Changing an antibody Fv against a DUF427 domain protein

The target was a DUF427 domain-containing protein from Actinomycetes.

Target sequence: MDALRSHRHVRIELDDVLLAETECPVLLFETGLPTRYYIDRTDIDFSHLKPSPTQTICPYKGITSGYWSVEIGERLHPDLAWTYRHPTISVVEIAGMVAFYNEKLDIYVDQALLSRPSTHFG

Starting Fv, with the heavy and light chains each numbered sequentially: VH: QVQLVESGGGVVQPGRSLRLSCAASGFSVSDHRMHWVRQAPGKGLEWVALIGYDGDTKYYADSVKGRFTISRDNSKNTVYLQVNTLRAEDTALYYCARGYRNKLRPRPREDDYWGQGTLVTVSS VL: QSVLTQPPSVSAAPGQMVTISCSGSSSKIEKLWISWYQHLPGTAPKLLIYDNKKKASGIPDRFSGSKSGTSVTLGITGLQTGDEADYYCGTFLFSEKRLVFGGGTKLTVL

In silico complex, binder last:
Amino acid sequence: MDALRSHRHVRIELDDVLLAETECPVLLFETGLPTRYYIDRTDIDFSHLKPSPTQTICPYKGITSGYWSVEIGERLHPDLAWTYRHPTISVVEIAGMVAFYNEKLDIYVDQALLSRPSTHFG
Amino acid sequence: QVQLVESGGGVVQPGRSLRLSCAASGFSVSDHRMHWVRQAPGKGLEWVALIGYDGDTKYYADSVKGRFTISRDNSKNTVYLQVNTLRAEDTALYYCARGYRNKLRPRPREDDYWGQGTLVTVSS
Amino acid sequence: QSVLTQPPSVSAAPGQMVTISCSGSSSKIEKLWISWYQHLPGTAPKLLIYDNKKKASGIPDRFSGSKSGTSVTLGITGLQTGDEADYYCGTFLFSEKRLVFGGGTKLTVL
């Protein structure tokens, strides 16, 4: 599991609605998972994000300290984003940053749409 | 109030050089990509160069690469374009433009604010 | 060859509506975030629309942006004689780190 600071442009949308846009993502590479793009909270449009009580536990990253659903108009997309305030020491770079499920929304890296991966999450 | 004021244009012969300046106020030039864009007589807008947030990342249009140099001085809040080996086709009104800022939130996104331009005429 | 293509001119009478299209020509660009600029003779270009459809500060509601596929459109309703100008679409290409413009569209209000 490896975390990498990047200067690539990352833009995250759902149904053409901007959720996040950054040029300083942290890329988390995990065995058997797609690359996750962790984004500083100051680069996120929280007006579409609704807090969710969901919590998950990863033996390698720790316990999530938050989840968000995405609301666009009257449609609610449950549990699309998460954060670790206190991740394990091995991935301290992601602390307080927000990641989104690649499987369920549109992620553009340098204006190229990433293929949505097939995982147990979607 | 955001303001960009270009200066340093003039009439020069082919092969000569000029230094264009863009004095900014109302924001910090180090918080934005800064651009030079030109418009030749009767033509459209043509992007010329950019300088990135770090002041060291620089990109140029193919038409000016190797002849023009963009730079900035944060203490003077000013962007420069050194225009060397000028050709007749470089005759244009040169605009300074503010581009993307280095933080997209929480501030409103107000990209591409422009100055009034400075005229460069390359004439034999 | 321009990455962004615009019609060279459009015209309409005062009070009418026009649209100006801007389309990408590169297959590598799957998402465009288009800005629209108004360029009145003797003035600085003025930002009207960014991110395809968001109005810049102080821009009247009669200016609008929309997107369909790879094409982005500037709409102007209730045309006024003061709207007679050149209109440019532009976008930043992040992989190439360059700003590109369409060829411009001259709007005549007759």

All structures and outcomes here came from computational prediction, and none was measured.

Step 1. The change was F to L at position 94 of the light chain, in CDR-L3. F94 lay against target H9, E23 and Q111, and its backbone hydrogen-bonded to Q111. The predicted effect on affinity, relative to the starting design as baseline, was strongly detrimental. The variant could not be placed reliably on the target. Leucine is hydrophobic but lacks a broad, flat ring, so the site may have required more than a nonpolar side chain.

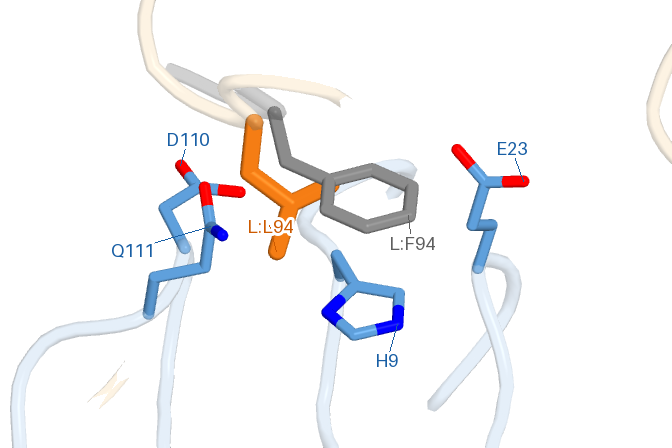
Light F to L at position 94, with the variant laid onto the earlier pose near target H9, E23, D110 and Q111; in close-ups the old side chain is gray, the new one orange and target residues blue. In every panel, a dashed line is a polar contact in that particular model; a bond that most other predictions lack is treated as absent in the text.

Step 2. Light F94, with its ring against target H9, E23 and Q111, was next changed to T. Against the baseline, modelled binding was far weaker. No dependable pose emerged. The short, branched threonine probably could not cover the surface that the ring had spanned.

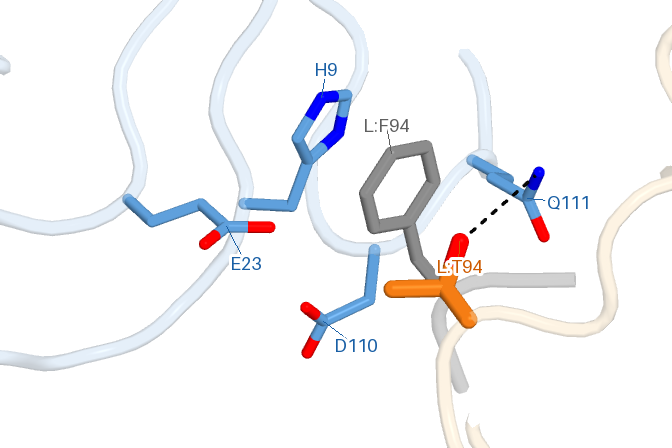
Light F to T at position 94, with target H9, E23, D110 and Q111.

Step 3. Consider T to S at position 91 of the light chain, a CDR-L3 residue with no lasting target contact. The change left predicted binding about the same and was not kept. S91 grazed target Q111, and light K53 gained a salt bridge to target D16. Meanwhile light E30 lost its hydrogen bonds to target Q111 and L113, and light K31 its salt bridge to target E13. These shifts may have offset one another or mattered little.

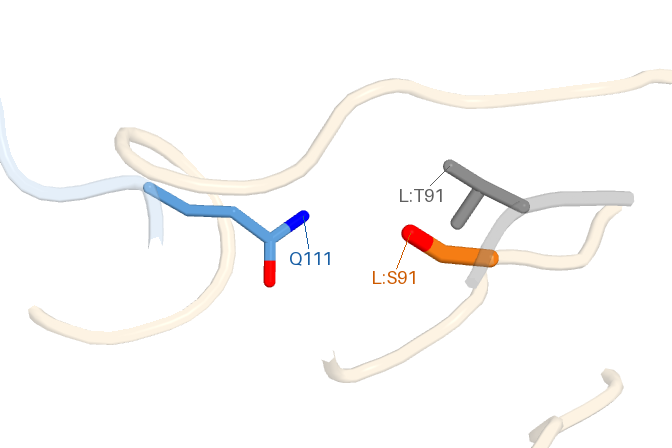
Light T to S at position 91, with target Q111.

Step 4. The change was F to N at position 92 of the light chain, where the backbone hydrogen-bonded to target Q111. The computed verdict on binding was neutral, and the baseline stood. N92 kept that bond, which suggested that this position worked through its main chain and could spare its ring. Light K97 gained a hydrogen bond to the backbone of target H7, light K54 approached the like-charged target R11, and the bonds lost in step 3 disappeared here too.

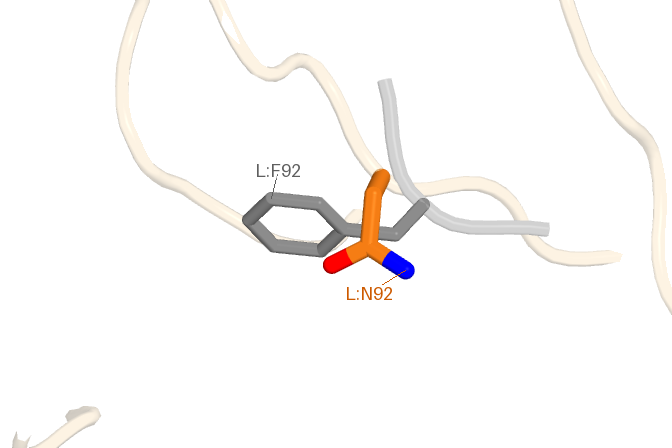
Light F to N at position 92, with no target residue close enough to be drawn.

Step 5. F to Q at position 94 of the light chain replaced the ring beside target H9, E23 and Q111 with a flexible amide. This was a large predicted loss for binding. Again the pose was uncertain. Glutamine's length and hydrogen-bonding ability apparently could not stand in for a rigid aromatic face.

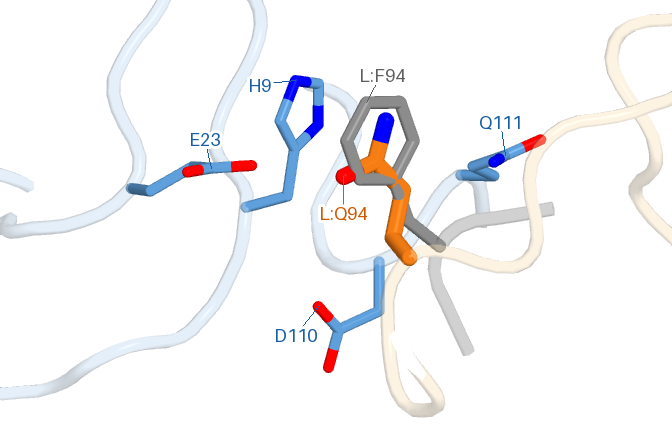
Light F to Q at position 94, with target H9, E23, D110 and Q111.

Step 6. The change was R to S at position 109 of the heavy chain, a CDR-H3 residue with no consistent hold on the target. Essentially no effect on affinity was predicted, and the change was not kept. S109 made no stable contact either, so the long, charged side chain seemed dispensable for the interface.

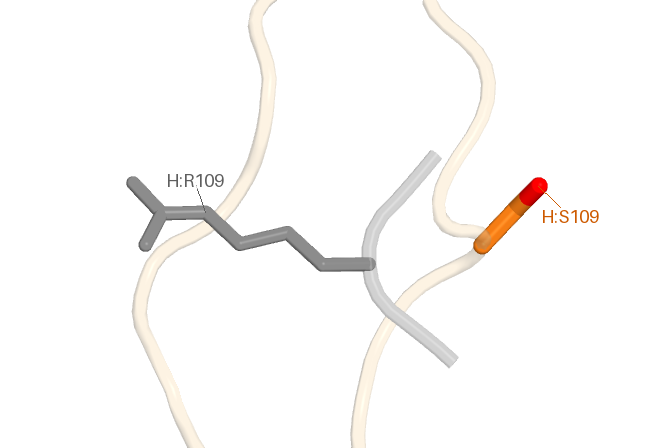
Heavy R to S at position 109, with the old binder laid onto the new pose and no target residue near enough to draw.

Step 7. F to S at position 94 of the light chain put a small hydroxyl side chain where the ring had met target H9, E23 and Q111. Compared with the baseline, the variant was expected to bind far more weakly. Its position on the target could not be settled. Like the other non-aromatic replacements, serine presumably failed to supply the surface that anchored CDR-L3.

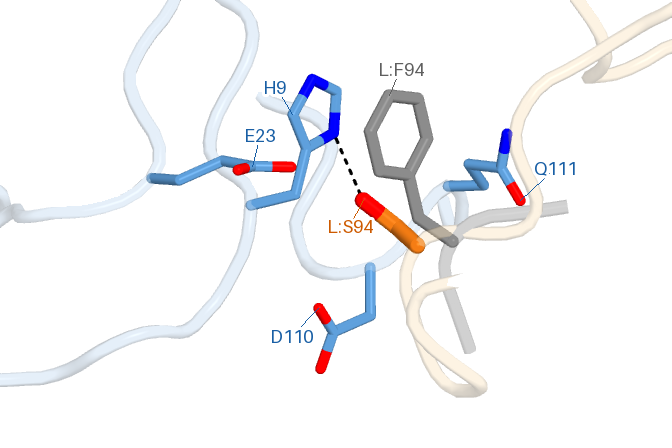
Light F to S at position 94, with target H9, E23, D110 and Q111.

Step 8. Consider R to L at position 105 of the heavy chain, in CDR-H3. R105 rested against target T42, and their backbones shared a hydrogen bond. The change improved predicted binding and became the baseline. L105 lay instead along target D43, I44 and D45. Although this loop was acidic, arginine had formed no salt bridge there. Leucine probably offered a better nonpolar fit against I44 and the carbon portions of its neighbours.

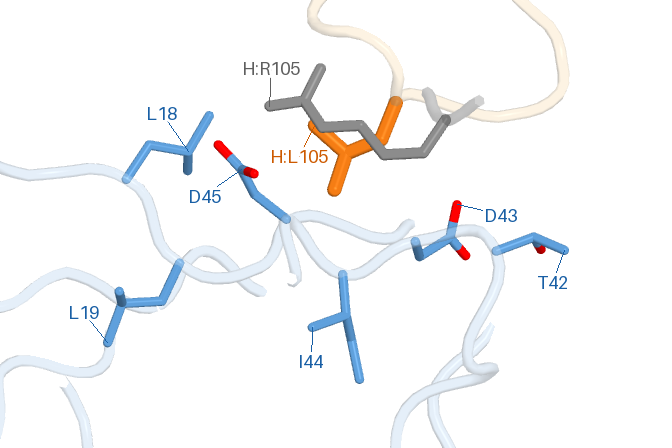
Heavy R to L at position 105, with target L18, L19, T42, D43, I44 and D45.

Step 9. The change was F to Y at position 94 of the light chain, adding a hydroxyl to the ring that touched target H9, E23 and Q111. The modelled verdict was unfavorable, though less severely than for the non-aromatic replacements. Y94 retained those contacts and the backbone bond to Q111, while light K54 came near the like-charged target R11. The ring seemed to preserve the pose. The hydroxyl may have been poorly accommodated, but the contacts at this position did not explain the decline.

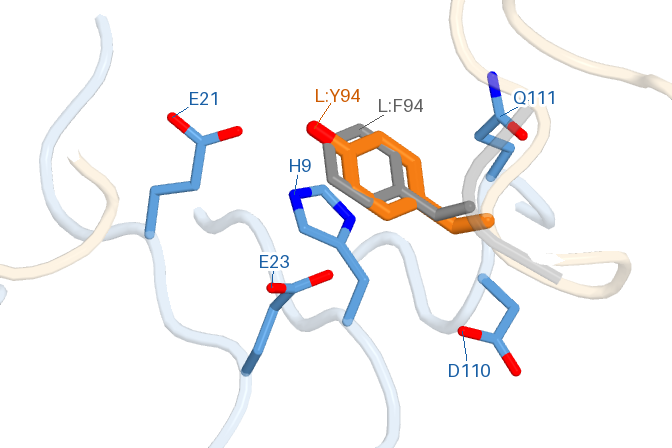
Light F to Y at position 94, with target H9, E21, E23, D110 and Q111.

Step 10. S to T at position 28 of the heavy chain added a methyl group to a CDR-H1 residue that did not regularly touch the target. It was predicted to be binding-neutral and was not carried forward. T28 also stayed out of contact, so the methyl presumably had nothing to engage.

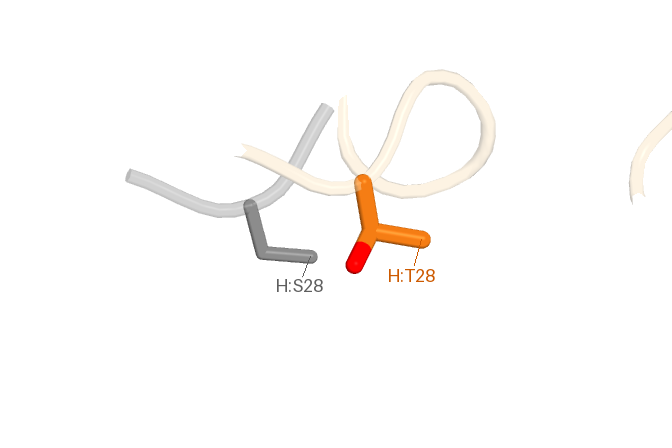
Heavy S to T at position 28, with no target residue within drawing range.

Step 11. F to L at position 94 of the light chain was repeated, now alongside heavy L105, again removing the ring from target H9, E23 and Q111. The expected effect on affinity was severely detrimental. As in step 1, no reliable pose was found. The improvement in CDR-H3 evidently could not compensate for the missing ring.

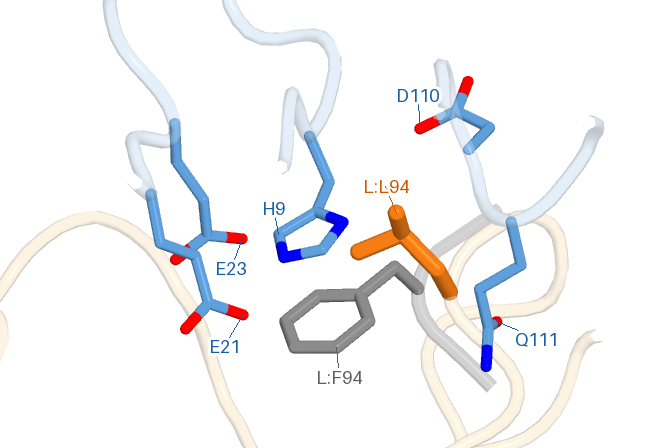
Light F to L at position 94, with the variant laid onto the earlier pose near target H9, E21, E23, D110 and Q111.

Step 12. The change was L to T at position 104 of the heavy chain, where leucine leaned against target E21. Predicted binding was weaker than the baseline's. T104 made no lasting contact, and neighbouring heavy K103 lost a hydrogen bond to target T42. Light I29 and E30 also lost contacts with target Q111, and light K54 approached target R11. Leucine's nonpolar bulk had probably helped seat CDR-H3.

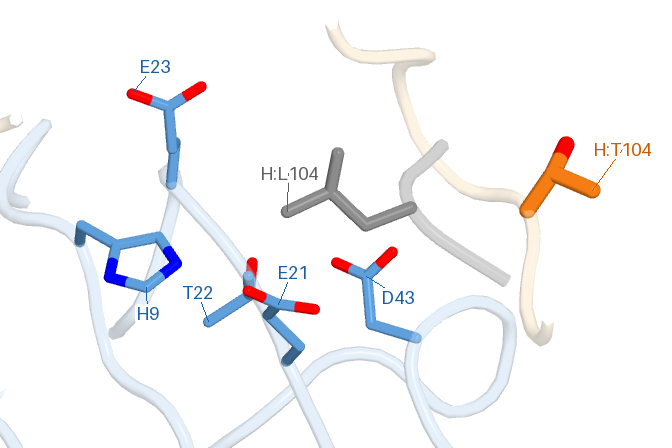
Heavy L to T at position 104, with target H9, E21, T22, E23 and D43.

Step 13. Consider L to Q at position 104 of the heavy chain, which placed a longer, polar side chain at the same contact with target E21. It worsened computed binding, so L104 stayed. Q104 only brushed target T42, heavy K103 again lost its bond to T42, and heavy R109 drew near the like-charged target R11. Since both short and long polar residues fell short, hydrophobic character and shape seemed more important than reach.

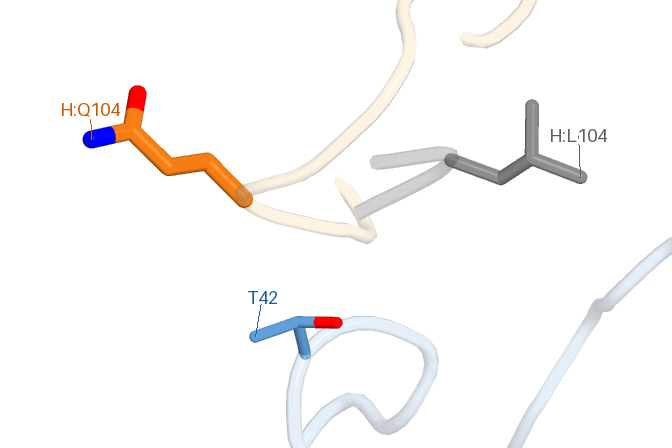
Heavy L to Q at position 104, with the old binder laid onto the new pose near target T42.

Step 14. The change was K to T at position 31 of the light chain, in CDR-L1. K31 formed salt bridges with target E13 and D16, lay against Y108 and hydrogen-bonded to Q111 through its backbone. The predicted verdict was favorable, and this became the baseline. T31 gave up the salt bridges but still touched Y108 and hydrogen-bonded to the Q111 backbone. Light L32 now met Q111, while light I29 lost that contact and light E30 lost its bonds to target Q111 and L113. Exposed salt bridges often contribute little, and a compact threonine may have let the loop settle better, although the contacts alone did not account for the gain.

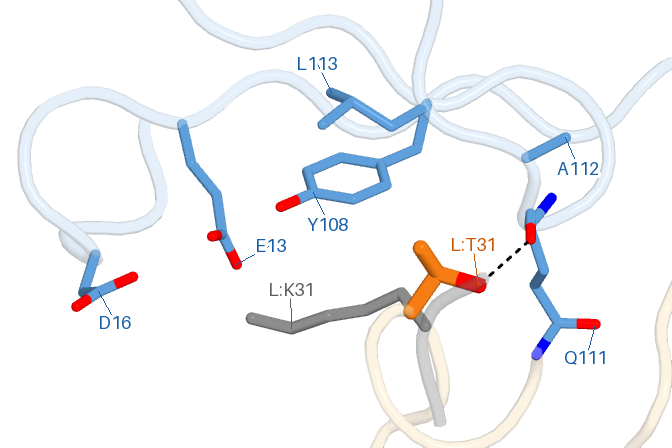
Light K to T at position 31, with target E13, D16, Y108, Q111, A112 and L113.

Step 15. R to K at position 107 of the heavy chain altered a CDR-H3 residue that touched target L18 and formed a salt bridge with E21, while lying close to the positively charged target R11. The change was a predicted gain for binding and was kept. K107 preserved the L18 contact and the salt bridge but no longer crowded R11. Its smaller charged group probably eased the repulsion.

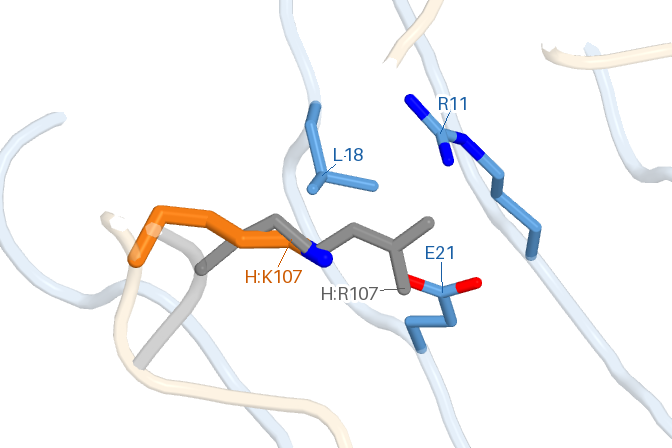
Heavy R to K at position 107, with target R11, L18 and E21.

The best design combined heavy R to L at position 105, heavy R to K at position 107 and light K to T at position 31. It had a confidently modelled interface and was predicted to bind far better than the starting Fv.

Final sequence: VH: QVQLVESGGGVVQPGRSLRLSCAASGFSVSDHRMHWVRQAPGKGLEWVALIGYDGDTKYYADSVKGRFTISRDNSKNTVYLQVNTLRAEDTALYYCARGYRNKLLPKPREDDYWGQGTLVTVSS VL: QSVLTQPPSVSAAPGQMVTISCSGSSSKIETLWISWYQHLPGTAPKLLIYDNKKKASGIPDRFSGSKSGTSVTLGITGLQTGDEADYYCGTFLFSEKRLVFGGGTKLTVL

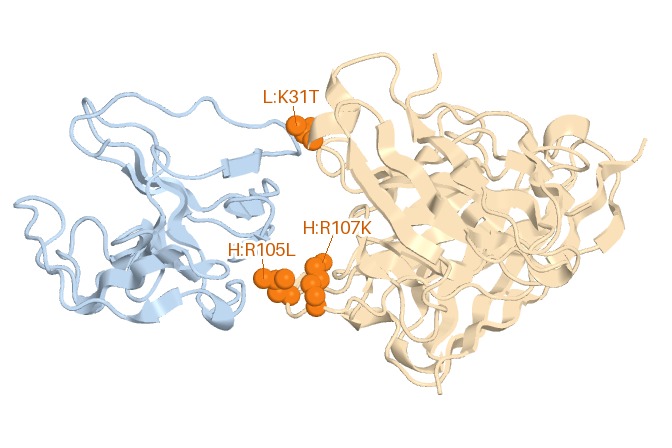
The whole final complex, with the target pale blue, the binder pale orange and side chains that differ from the start as orange spheres.

Against this target, the predictions favored above all a phenylalanine at light 94, facing target H9, E23 and Q111. In CDR-H3 they favored leucine at heavy 104 against target E21 and T22, leucine at heavy 105 against A20, E21, D43 and I44, and lysine at heavy 107 beside L18 and E21. At light 31 they preferred a compact threonine next to target Y108 and Q111.

The final model also paired heavy R33 with target E23, heavy K103 with target T42 and D43, light D51 with target R11, and light W33 with target R11, E13 and Y108, though these binder positions were never varied. Heavy 28 and 109 and light 91 and 92 tolerated the replacements tried. The predictions argued against losing or hydroxylating the ring at light 94, making heavy 104 polar, and probably placing positive charge close to target R11. Acidic target residues nearby were not, by themselves, a reason to choose a basic side chain.